The target is a viral type-2 restriction enzyme, or possibly one domain of it: MVKTMTIDEAAKYLRENGVKISKETLSDGIQAEKLPFGVCIETGRSRVFMIFKRLVDKWLEEREEL

The starting antibody Fv, numbered sequentially along each chain: VH: QVQLQESGPGLVKPSETLSLTCTVSGGSGGFDPPNYGWIRQPPGKGLEWIGSIDYDGNPSYNPSLKSRVTISVDTSKNQFSLKMNSMTAADTAVYYCARLRIIRDDYDPGQSSAVFRYWGQGTLVTVSS VL: QSALTQPPSVSGAPGQRVAISCTGSSANIGASNLVHWYQQLPRTAPKLLIYGNDKRPSGVPDRFSGSQSGTSASLVITGLQPEDEADYFCQSHDSSLNARVFGTGTKVTVL

Modelled complex:
């Protein structure tokens, strides 16, 4: 099963690991396809986010190994 | 990649204060604002966590050492420091600084842990009169 | 007295399998706290070997594996190599102490 995170969970996880990002910036970044670990699906009046934990982990690891 | 280097005196007199600095370089994330910690190892013995400081600057200390340990961060110099008061011969050890990574469990994301991902080379501190 | 106990030493011939236990309690490993393992080669700093019970960081050979069950964890080295001769430490969180704790350490000797 693919493990996903909420915006709140991902923002906290990123901040814990030194990526200071607001929930709004995270949401906007995923919607604009500037962040590679989630997708945004627009449903009329709202936005639905799917953030994939494995991709967040990979992204964090890449930042430290480069 | 991330590199850490300890600096400070190799010799400390009993009852005096140890002051060590760790300088962090490399890595795409840089120094600011990740998690850092200090660990020590007496010669020929095991590892002991001294304390850590998180991304918000909140320290956590080993309860057995808490009364005499202070960890601080200087982001302008890419450094974090250890001060340990009232040194004794039992405090003779190699002191390591480390950069921590917070990991969360895939199956229980409320479960998290700090792992010591990158270590300095260590500096021997001898407490001798 | 350490919260995580390991055998002081284990040994094996090249190519053999060795296992290192890390015995904890309900306050640490038994509280579902994750276990990490570090390798310390002679006269060097520790290096992360296994994290999150069973995950290998990039660059660690697949002959190293970790597991956790109940209040204990295990590191297994298959196909033992001369360069695996080192000290190995487990590490976890102890919820009652609210502290990071290392195991007592195990020296692996390659015969």
């Amino acid at each position: 099963m693919v493990k996903t995170m909420t915006i709140d969970e991902a923002a906290k996880y990123l901040r814990e690991n030194g990526v200071k990002i607001s929930k709004e910036t995270l949401s906007d970044g995923i919607q604009a396809e500037k962040l590679p670990f989630g997708v945004c699906i627009e449903t009329g009046r709202s936005r639905v986010f799917m953030i994939f934990k494995r991709l967040v982990d990979k992204w964090l690891e890449e930042r430290e190994e480069l | 990649q991330v590199q850490l280097q300890e600096s400070g005196p190799g010799l400390v007199k009993p009852s005096e204060t140890l002051s060590l600095t760790c300088t962090v370089s490399g890595g795409s994330g840089g120094f600011d604002p990740p998690n850092y910690g200090w660990i020590r190892q007496p010669p020929g013995k095991g590892l002991e966590w001294i304390g850590s400081i998180d991304y918000d600057g909140n320290p956590s200390y080993n309860p057995s050492l808490k009364s005499r340990v202070t960890i601080s961060v200087d982001t302008s110099k890419n450094q974090f420091s250890l001060k340990m008061n009232s040194m004794t011969a039992a405090d003779t050890a190699v002191y390591y600084c480390a950069r921590l990574r917070i990991i969360r469990d895939d199956y229980d994301p409320g479960q998290s842990s700090a792992v010591f991902r990158y270590w300095g080379q260590g500096t021997l501190v001898t407490v001798s009169s | 007295q350490s919260a995580l106990t390991q055998p002081p030493s284990v040994s094996g011939a090249p190519g053999q399998r060795v296992a290192i236990s890390c015995t904890g309690s309900s306050a640490n490993i038994g509280a579902s706290n994750l276990v990490h393992w570090y390798q310390q080669l002679p006269r060097t700093a520790p290096k992360l070997l296994i994290y999150g019970n069973d995950k290998r960081p990039s660059g660690v050979p697949d002959r190293f594996s970790g597991s956790q069950s109940g209040t204990s964890a295990s590191l297994v080295i298959t196909g033992l190599q001369p360069e695996d001769e080192a000290d190995y430490f487990c590490q976890s969180h102890d919820s009652s102490l609210n502290a990071r704790v290392f195991g007592t350490g195990t020296k692996v000797t390659v015969l």

All structures and outcomes here were computed rather than measured, and real binding may differ.

The first variant changed heavy aspartate 106 to glycine. This CDR-H3 aspartate formed a salt bridge with the target's Lys53, though it also sat near the like-charged Asp57. Predicted binding was reduced, and the model could not place the antibody reliably. Losing the salt bridge may have cost more than relieving the repulsion gained.

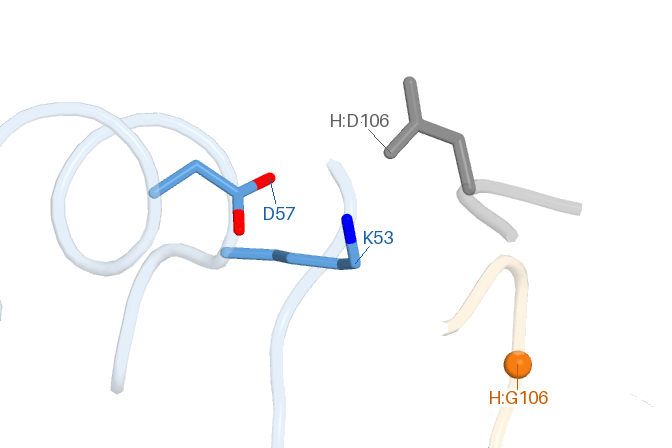
Heavy aspartate 106 to glycine near target Lys53 and Asp57, with the old side chain in gray, the new residue in orange and target residues in blue. Only one of the repeated predictions is pictured each time, with dashes for its possible hydrogen bonds; a bond that most other predictions lack is treated as absent in the text.

Next came heavy arginine 99 to proline, at the base of CDR-H3, where the arginine only grazed target Glu64. This was expected to reduce affinity. No dependable binding arrangement emerged, but proline removes both a positive charge and a backbone NH, and either could have mattered.

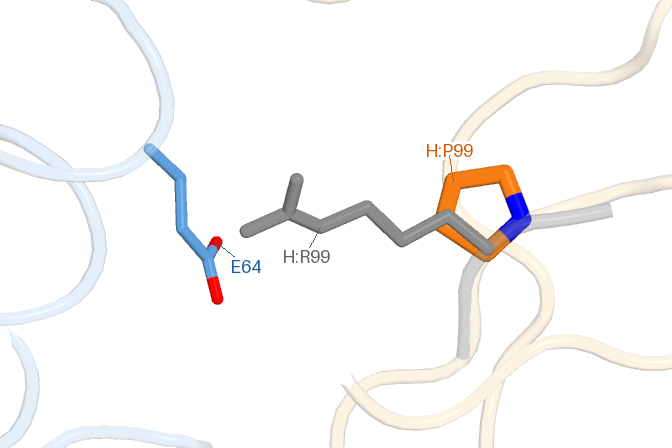
Heavy arginine 99 to proline, with target Glu64.

In CDR-H1, heavy proline 33 to alanine replaced a ring that rested against target Gly18 and Lys20. Predicted binding improved, making this the running best. Ala33 formed a backbone hydrogen bond with Gly18, plausibly using the NH that proline lacks. The loop's other contacts shifted too: heavy Phe31 met target Asn17 and Val19, and heavy Gly27 bonded to the target's Leu66 backbone, while heavy Ser28 let go of Arg63 and Leu66.

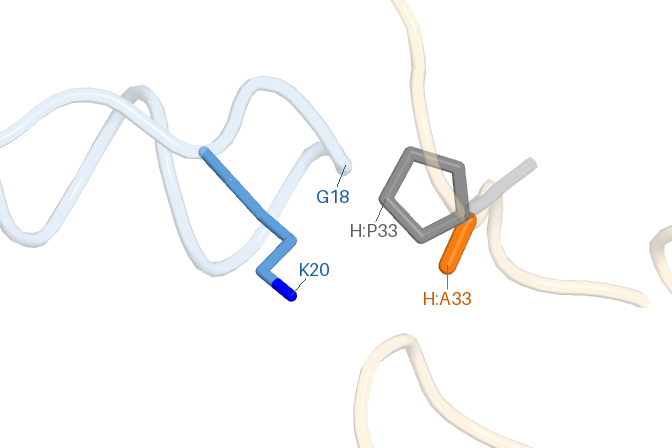
Heavy proline 33 to alanine, with target Gly18 and Lys20.

On that background, one variant combined heavy glycine 30 to threonine, arginine 101 to proline and isoleucine 102 to valine. Gly30 had brushed target Gly18 and Val19, and Arg101 lay loosely by Asn17, Asp57, Leu60, Glu61 and Glu64. Ile102 leaned on target Glu16 and Asn17, hydrogen bonding to the latter through its backbone. Predicted binding fell sharply, leaving the docking uncertain. The changes may have distorted both loops, but none could be blamed individually.

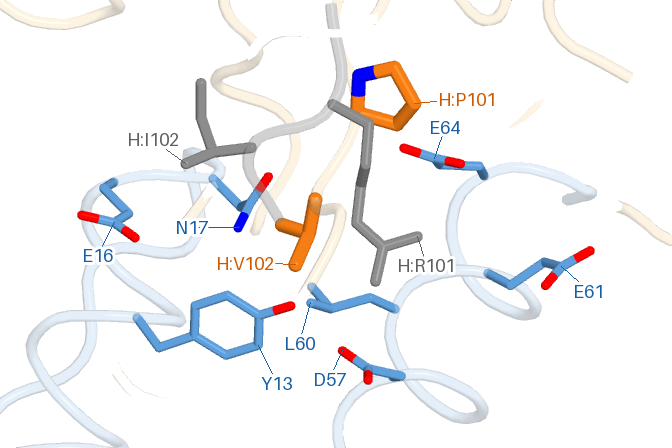
Heavy arginine 101 to proline and isoleucine 102 to valine, overlaid on the earlier pose with target Tyr13, Glu16, Asn17, Asp57, Leu60, Glu61 and Glu64.

Heavy glycine 29 to serine altered a CDR-H1 residue in faint contact with target Arg63 and Leu66. Affinity was expected to drop. Serine only skimmed Arg63, while heavy Ala33 lost its bond to target Gly18 and heavy Asp32 its bond to the Lys20 backbone. The loop may have needed glycine's flexibility to seat those residues.

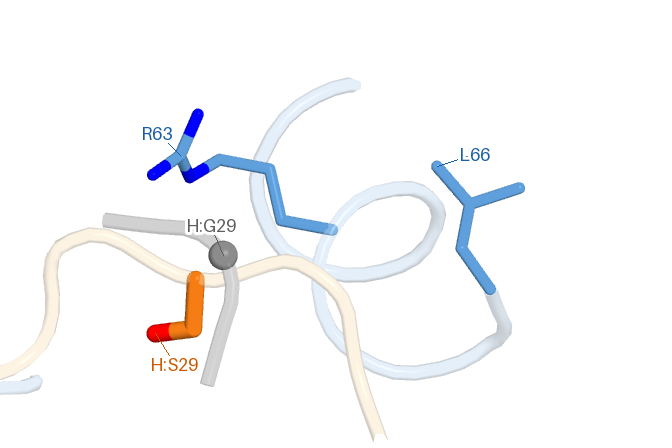
Heavy glycine 29 to serine, with target Arg63 and Leu66.

Heavy aspartate 106 to proline revisited the salt bridge with target Lys53. The result was weaker predicted binding. Proline nestled against Met5 and Lys53, and heavy Asp105 and Tyr107 reached target Lys3, but heavy Arg104 lost its backbone bond to Lys53. As with glycine, the missing negative charge was a likely cost.

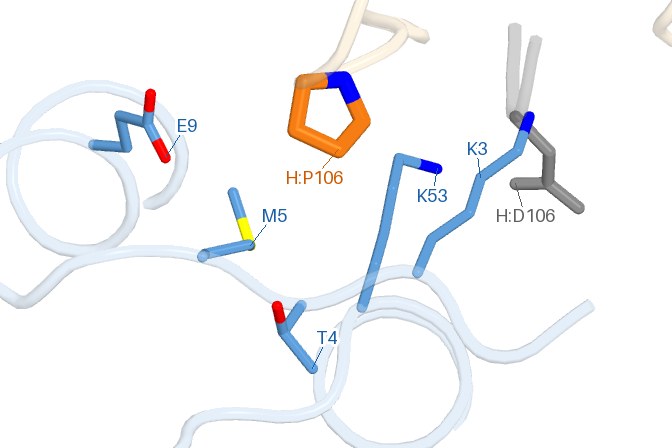
Heavy aspartate 106 to proline, overlaid on the new pose with target Lys3, Thr4, Met5, Glu9 and Lys53.

Heavy arginine 99 to glutamate reversed the charge of a residue that, in the running best, formed a salt bridge with target Glu64. This was expected to reduce affinity greatly, and the model found no convincing complex. An acid facing an acid would repel, which could explain why this looked more damaging than proline had.

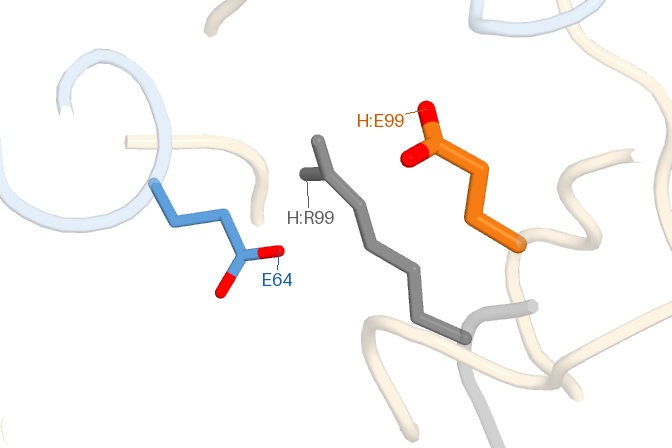
Heavy arginine 99 to glutamate, with target Glu64.

With heavy arginine 101 to leucine, the change fell on the side chain hovering near target Asn17, Asp57, Leu60, Glu61 and Glu64. Predicted binding was essentially unchanged, so arginine stayed. Leucine settled against Leu60 and Glu61, while CDR-H1 lost contacts with target Arg63 and Leu66. The gains and losses apparently balanced.

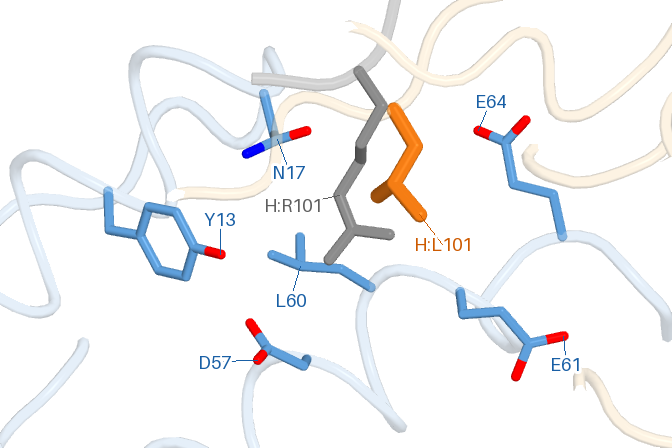
Heavy arginine 101 to leucine, with target Tyr13, Asn17, Asp57, Leu60, Glu61 and Glu64.

Another variant joined heavy proline 34 to glutamine, arginine 104 to phenylalanine and tyrosine 118 to histidine. Pro34 had just reached target Gly18, and Tyr118 lay against Glu64. Arg104 rested on target Tyr13, paired with Glu16 and bonded to Lys53 through its backbone, but sat near the positive Lys12. A large loss of affinity was predicted, with no trustworthy structure to explain it. Phenylalanine cannot keep the polar link to Glu16, though its share of the damage was unknown.

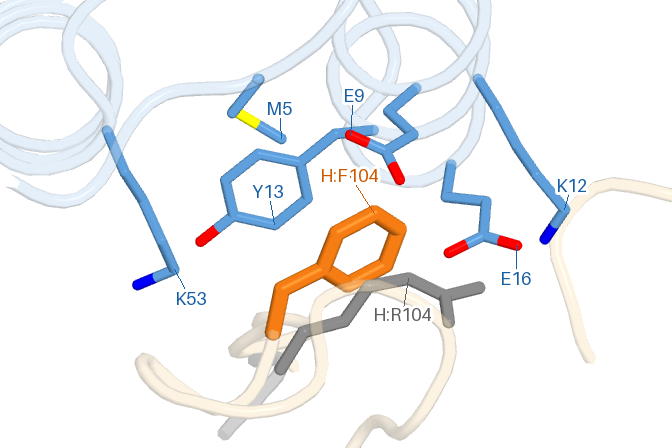
Heavy arginine 104 to phenylalanine, with target Met5, Glu9, Lys12, Tyr13, Glu16 and Lys53.

In CDR-H2, heavy tyrosine 55 to arginine exchanged a ring lying across target Arg15 and Glu16. Predicted binding was reduced. Arginine kept both contacts and added a hydrogen bond to the Arg15 backbone, but heavy Val2 and Gly27 lost their hold on target Glu64 and Leu66. A neutral ring may suit this mixed-charge surface better than another cation.

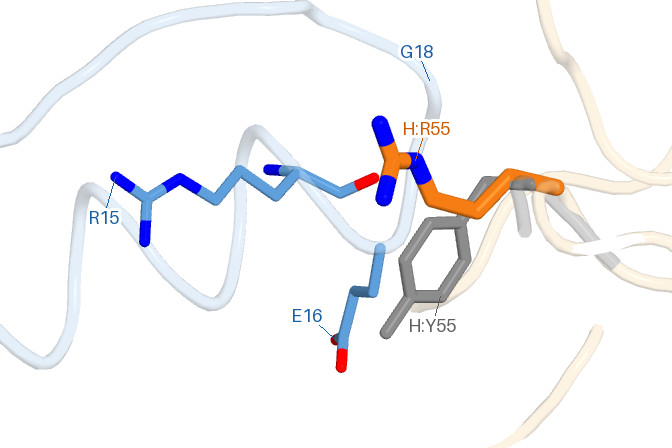
Heavy tyrosine 55 to arginine, with target Arg15, Glu16 and Gly18.

Heavy glycine 26 to serine affected the start of CDR-H1, which lightly touched target Leu66. The model pointed to lower affinity. Serine made no lasting contact, and again heavy Val2 and Gly27 released the target's C-terminal end. As at position 29, the backbone may have favored a shape that comes more easily to glycine.

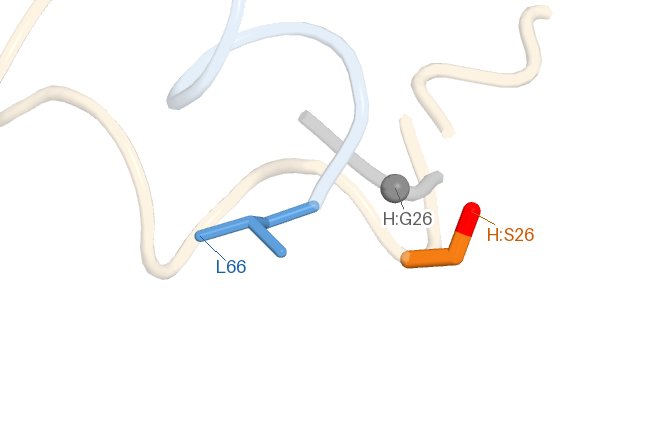
Heavy glycine 26 to serine, with target Leu66.

Heavy arginine 104 to tryptophan replaced the residue that lay on target Tyr13, attracted by Glu16 and repelled by Lys12. This was expected to enhance affinity, and it joined Ala33 in the running best. Tryptophan spread over Met5, Glu9, Lys12, Tyr13 and Glu16, hydrogen bonded to Glu16 and kept the backbone bond to Lys53. The indole probably suited this helix face by covering more surface without the charge conflict, while offering an NH that phenylalanine lacks.

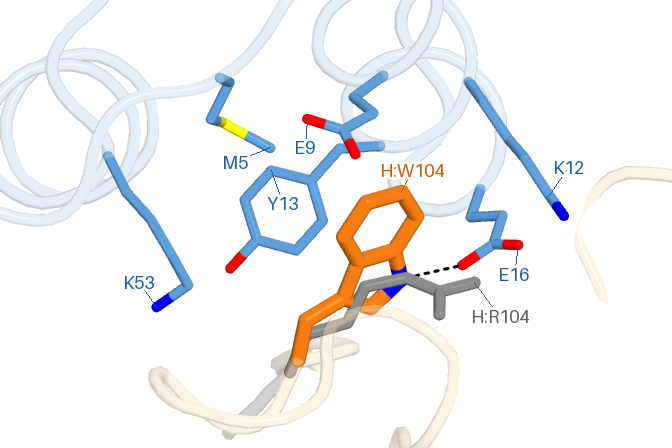
Heavy arginine 104 to tryptophan, with target Met5, Glu9, Lys12, Tyr13, Glu16 and Lys53.

Three CDR-H1 changes followed together: heavy glycine 29 to aspartate, phenylalanine 31 to glutamate and proline 34 to alanine. Gly29 and Pro34 had only marginal contacts, but Phe31 sat against target Val19, Leu60, Arg63 and Glu64. Predicted binding was much reduced, and the antibody's position became unclear. Putting an acid in a partly hydrophobic site beside Glu64 was a plausible cause, as was losing the glycine.

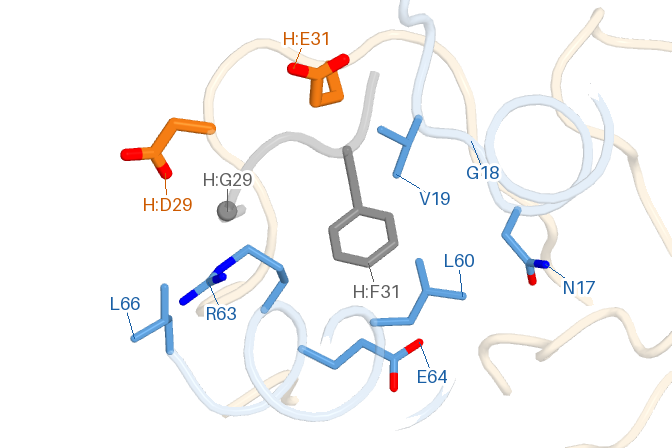
Heavy glycine 29 to aspartate and phenylalanine 31 to glutamate, overlaid on the earlier pose with target Asn17, Gly18, Val19, Leu60, Arg63, Glu64 and Leu66.

The next variant combined heavy proline 34 to tyrosine, heavy asparagine 35 to serine and light lysine 55 to glutamine. Pro34 had skimmed target Gly18, Asn35 had bonded to the Glu16 backbone, and Lys55, in CDR-L2, had no regular partner. Predicted binding improved, and all three entered the running best. Tyr34 lay against target Asn17 and Gly18 while hydrogen bonding to Arg63 and Glu64, and Gln55 bonded to Arg54 and Asp57. Ser35 made no consistent contact, and the heavy N-terminus released target Glu64 and Glu65. Both tyrosine and glutamine can donate and accept hydrogen bonds, which may suit these mixed charges, although no single change could be credited.

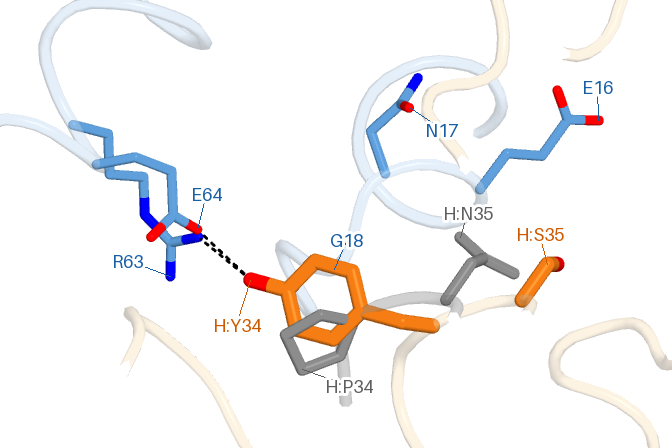
Heavy proline 34 to tyrosine and asparagine 35 to serine, with target Glu16, Asn17, Gly18, Arg63 and Glu64.

Heavy aspartate 105 to asparagine neutralized a CDR-H3 residue at the fringe of target Lys53. Expected affinity hardly moved, and the change was not kept. Asparagine stayed clear of the target, suggesting that this charge mattered less than the one at heavy position 106.

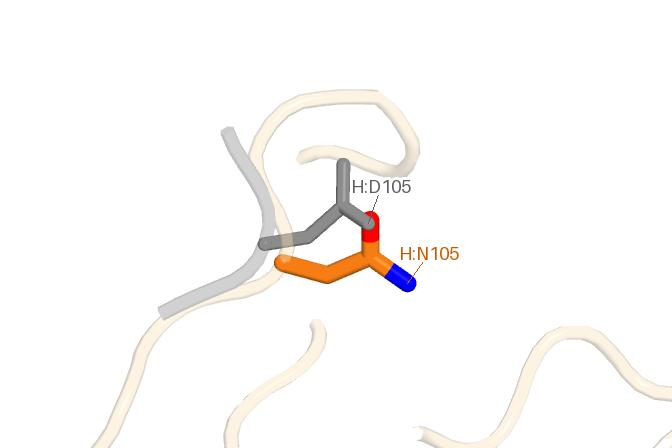
Heavy aspartate 105 to asparagine, with no target residue near enough to be drawn.

Heavy tryptophan 104 to aspartate put a small acid in place of the ring covering target Met5, Glu9, Lys12, Tyr13 and Glu16. Predicted binding dropped steeply. Aspartate retained the Tyr13 contact and the backbone bond to Lys53, but left the rest uncovered and brought a negative charge close to Glu16. Lost surface and repulsion probably both contributed.

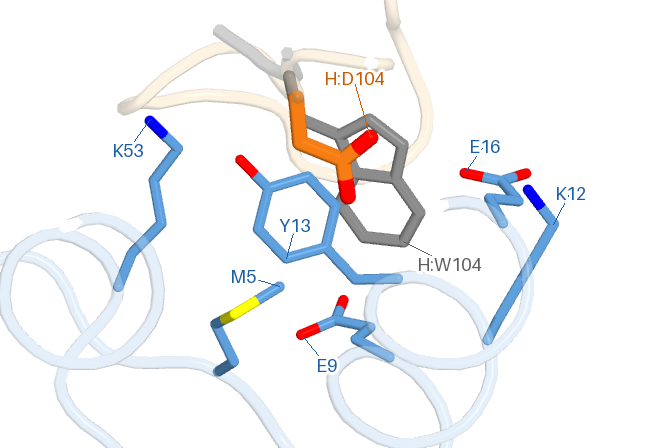
Heavy tryptophan 104 to aspartate, with target Met5, Glu9, Lys12, Tyr13, Glu16 and Lys53.

A further variant made heavy alanine 33 to phenylalanine, heavy tryptophan 104 to tyrosine and light glutamine 55 to lysine. Ala33 had rested on target Gly18, Trp104 on the patch around Tyr13, and Gln55 had bonded to Arg54 and Asp57. The combination was expected to reduce affinity substantially. Phe33 touched Gly18 and Lys20, and Tyr104 hydrogen bonded to Lys12 and Glu16 but covered less of the helix. Lys55 lost the glutamine's bonds, and light Asp54 lost its salt bridge to target Arg54. The smaller ring and a cation near Arg54 were both suspects, but their effects could not be separated.

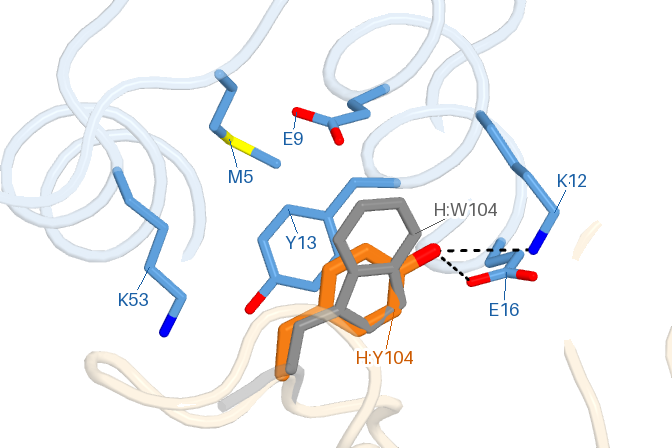
Heavy tryptophan 104 to tyrosine, with target Met5, Glu9, Lys12, Tyr13, Glu16 and Lys53.

Heavy isoleucine 103 to valine shortened a CDR-H3 side chain in slight contact with target Tyr13, Lys53 and Asp57. Predicted binding stayed about level, and isoleucine was retained. Valine still brushed Tyr13 and Lys53, so the missing carbon seemed to contribute little.

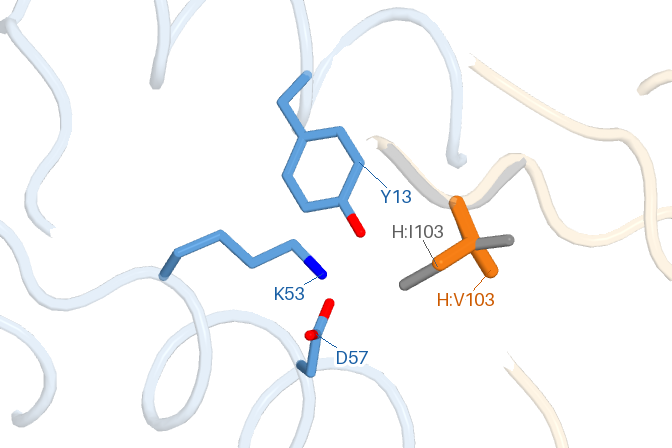
Heavy isoleucine 103 to valine, with target Tyr13, Lys53 and Asp57.

The best design overall carried heavy Ala33, Tyr34, Ser35 and Trp104 with light Gln55. Its predicted binding was far better than that of the start, and its interface was modelled with confidence.

Its sequence was: VH: QVQLQESGPGLVKPSETLSLTCTVSGGSGGFDAYSYGWIRQPPGKGLEWIGSIDYDGNPSYNPSLKSRVTISVDTSKNQFSLKMNSMTAADTAVYYCARLRIIWDDYDPGQSSAVFRYWGQGTLVTVSS VL: QSALTQPPSVSGAPGQRVAISCTGSSANIGASNLVHWYQQLPRTAPKLLIYGNDQRPSGVPDRFSGSQSGTSASLVITGLQPEDEADYFCQSHDSSLNARVFGTGTKVTVL

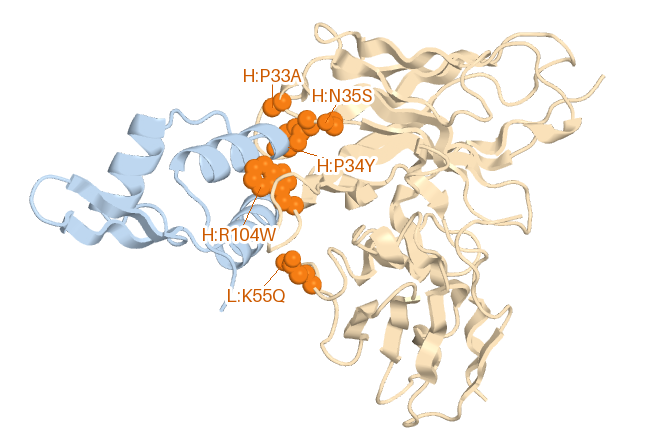
The final complex, with the target in pale blue, the antibody in pale orange and side chains that differ from the start as orange spheres.

For this target, the predictions favored a large ring with a hydrogen bond donor over the patch from Met5 to Glu16, best supplied by tryptophan at heavy 104. They also favored an aromatic at heavy 55 against target Arg15 and Glu16, an acid at heavy 106 for Lys53 and Arg54, and arginine at heavy 99 for Glu64. Heavy Arg101 and Arg117 added salt bridges to the same acidic helix, although leucine had served about as well at 101 on an earlier background.

In CDR-H1, the preference was for alanine over proline at heavy 33, beside target Gly18, with glycines retained at 26 and 29. Heavy Tyr34 and light Gln55 each spanned oppositely charged target residues, though they were favored only as a set with heavy Ser35. Heavy 103 and 105 tolerated conservative changes. The predictions argued against acids facing target Glu16 or Glu64, proline at heavy 99 or 106, and accepting a new local contact at the expense of established ones elsewhere.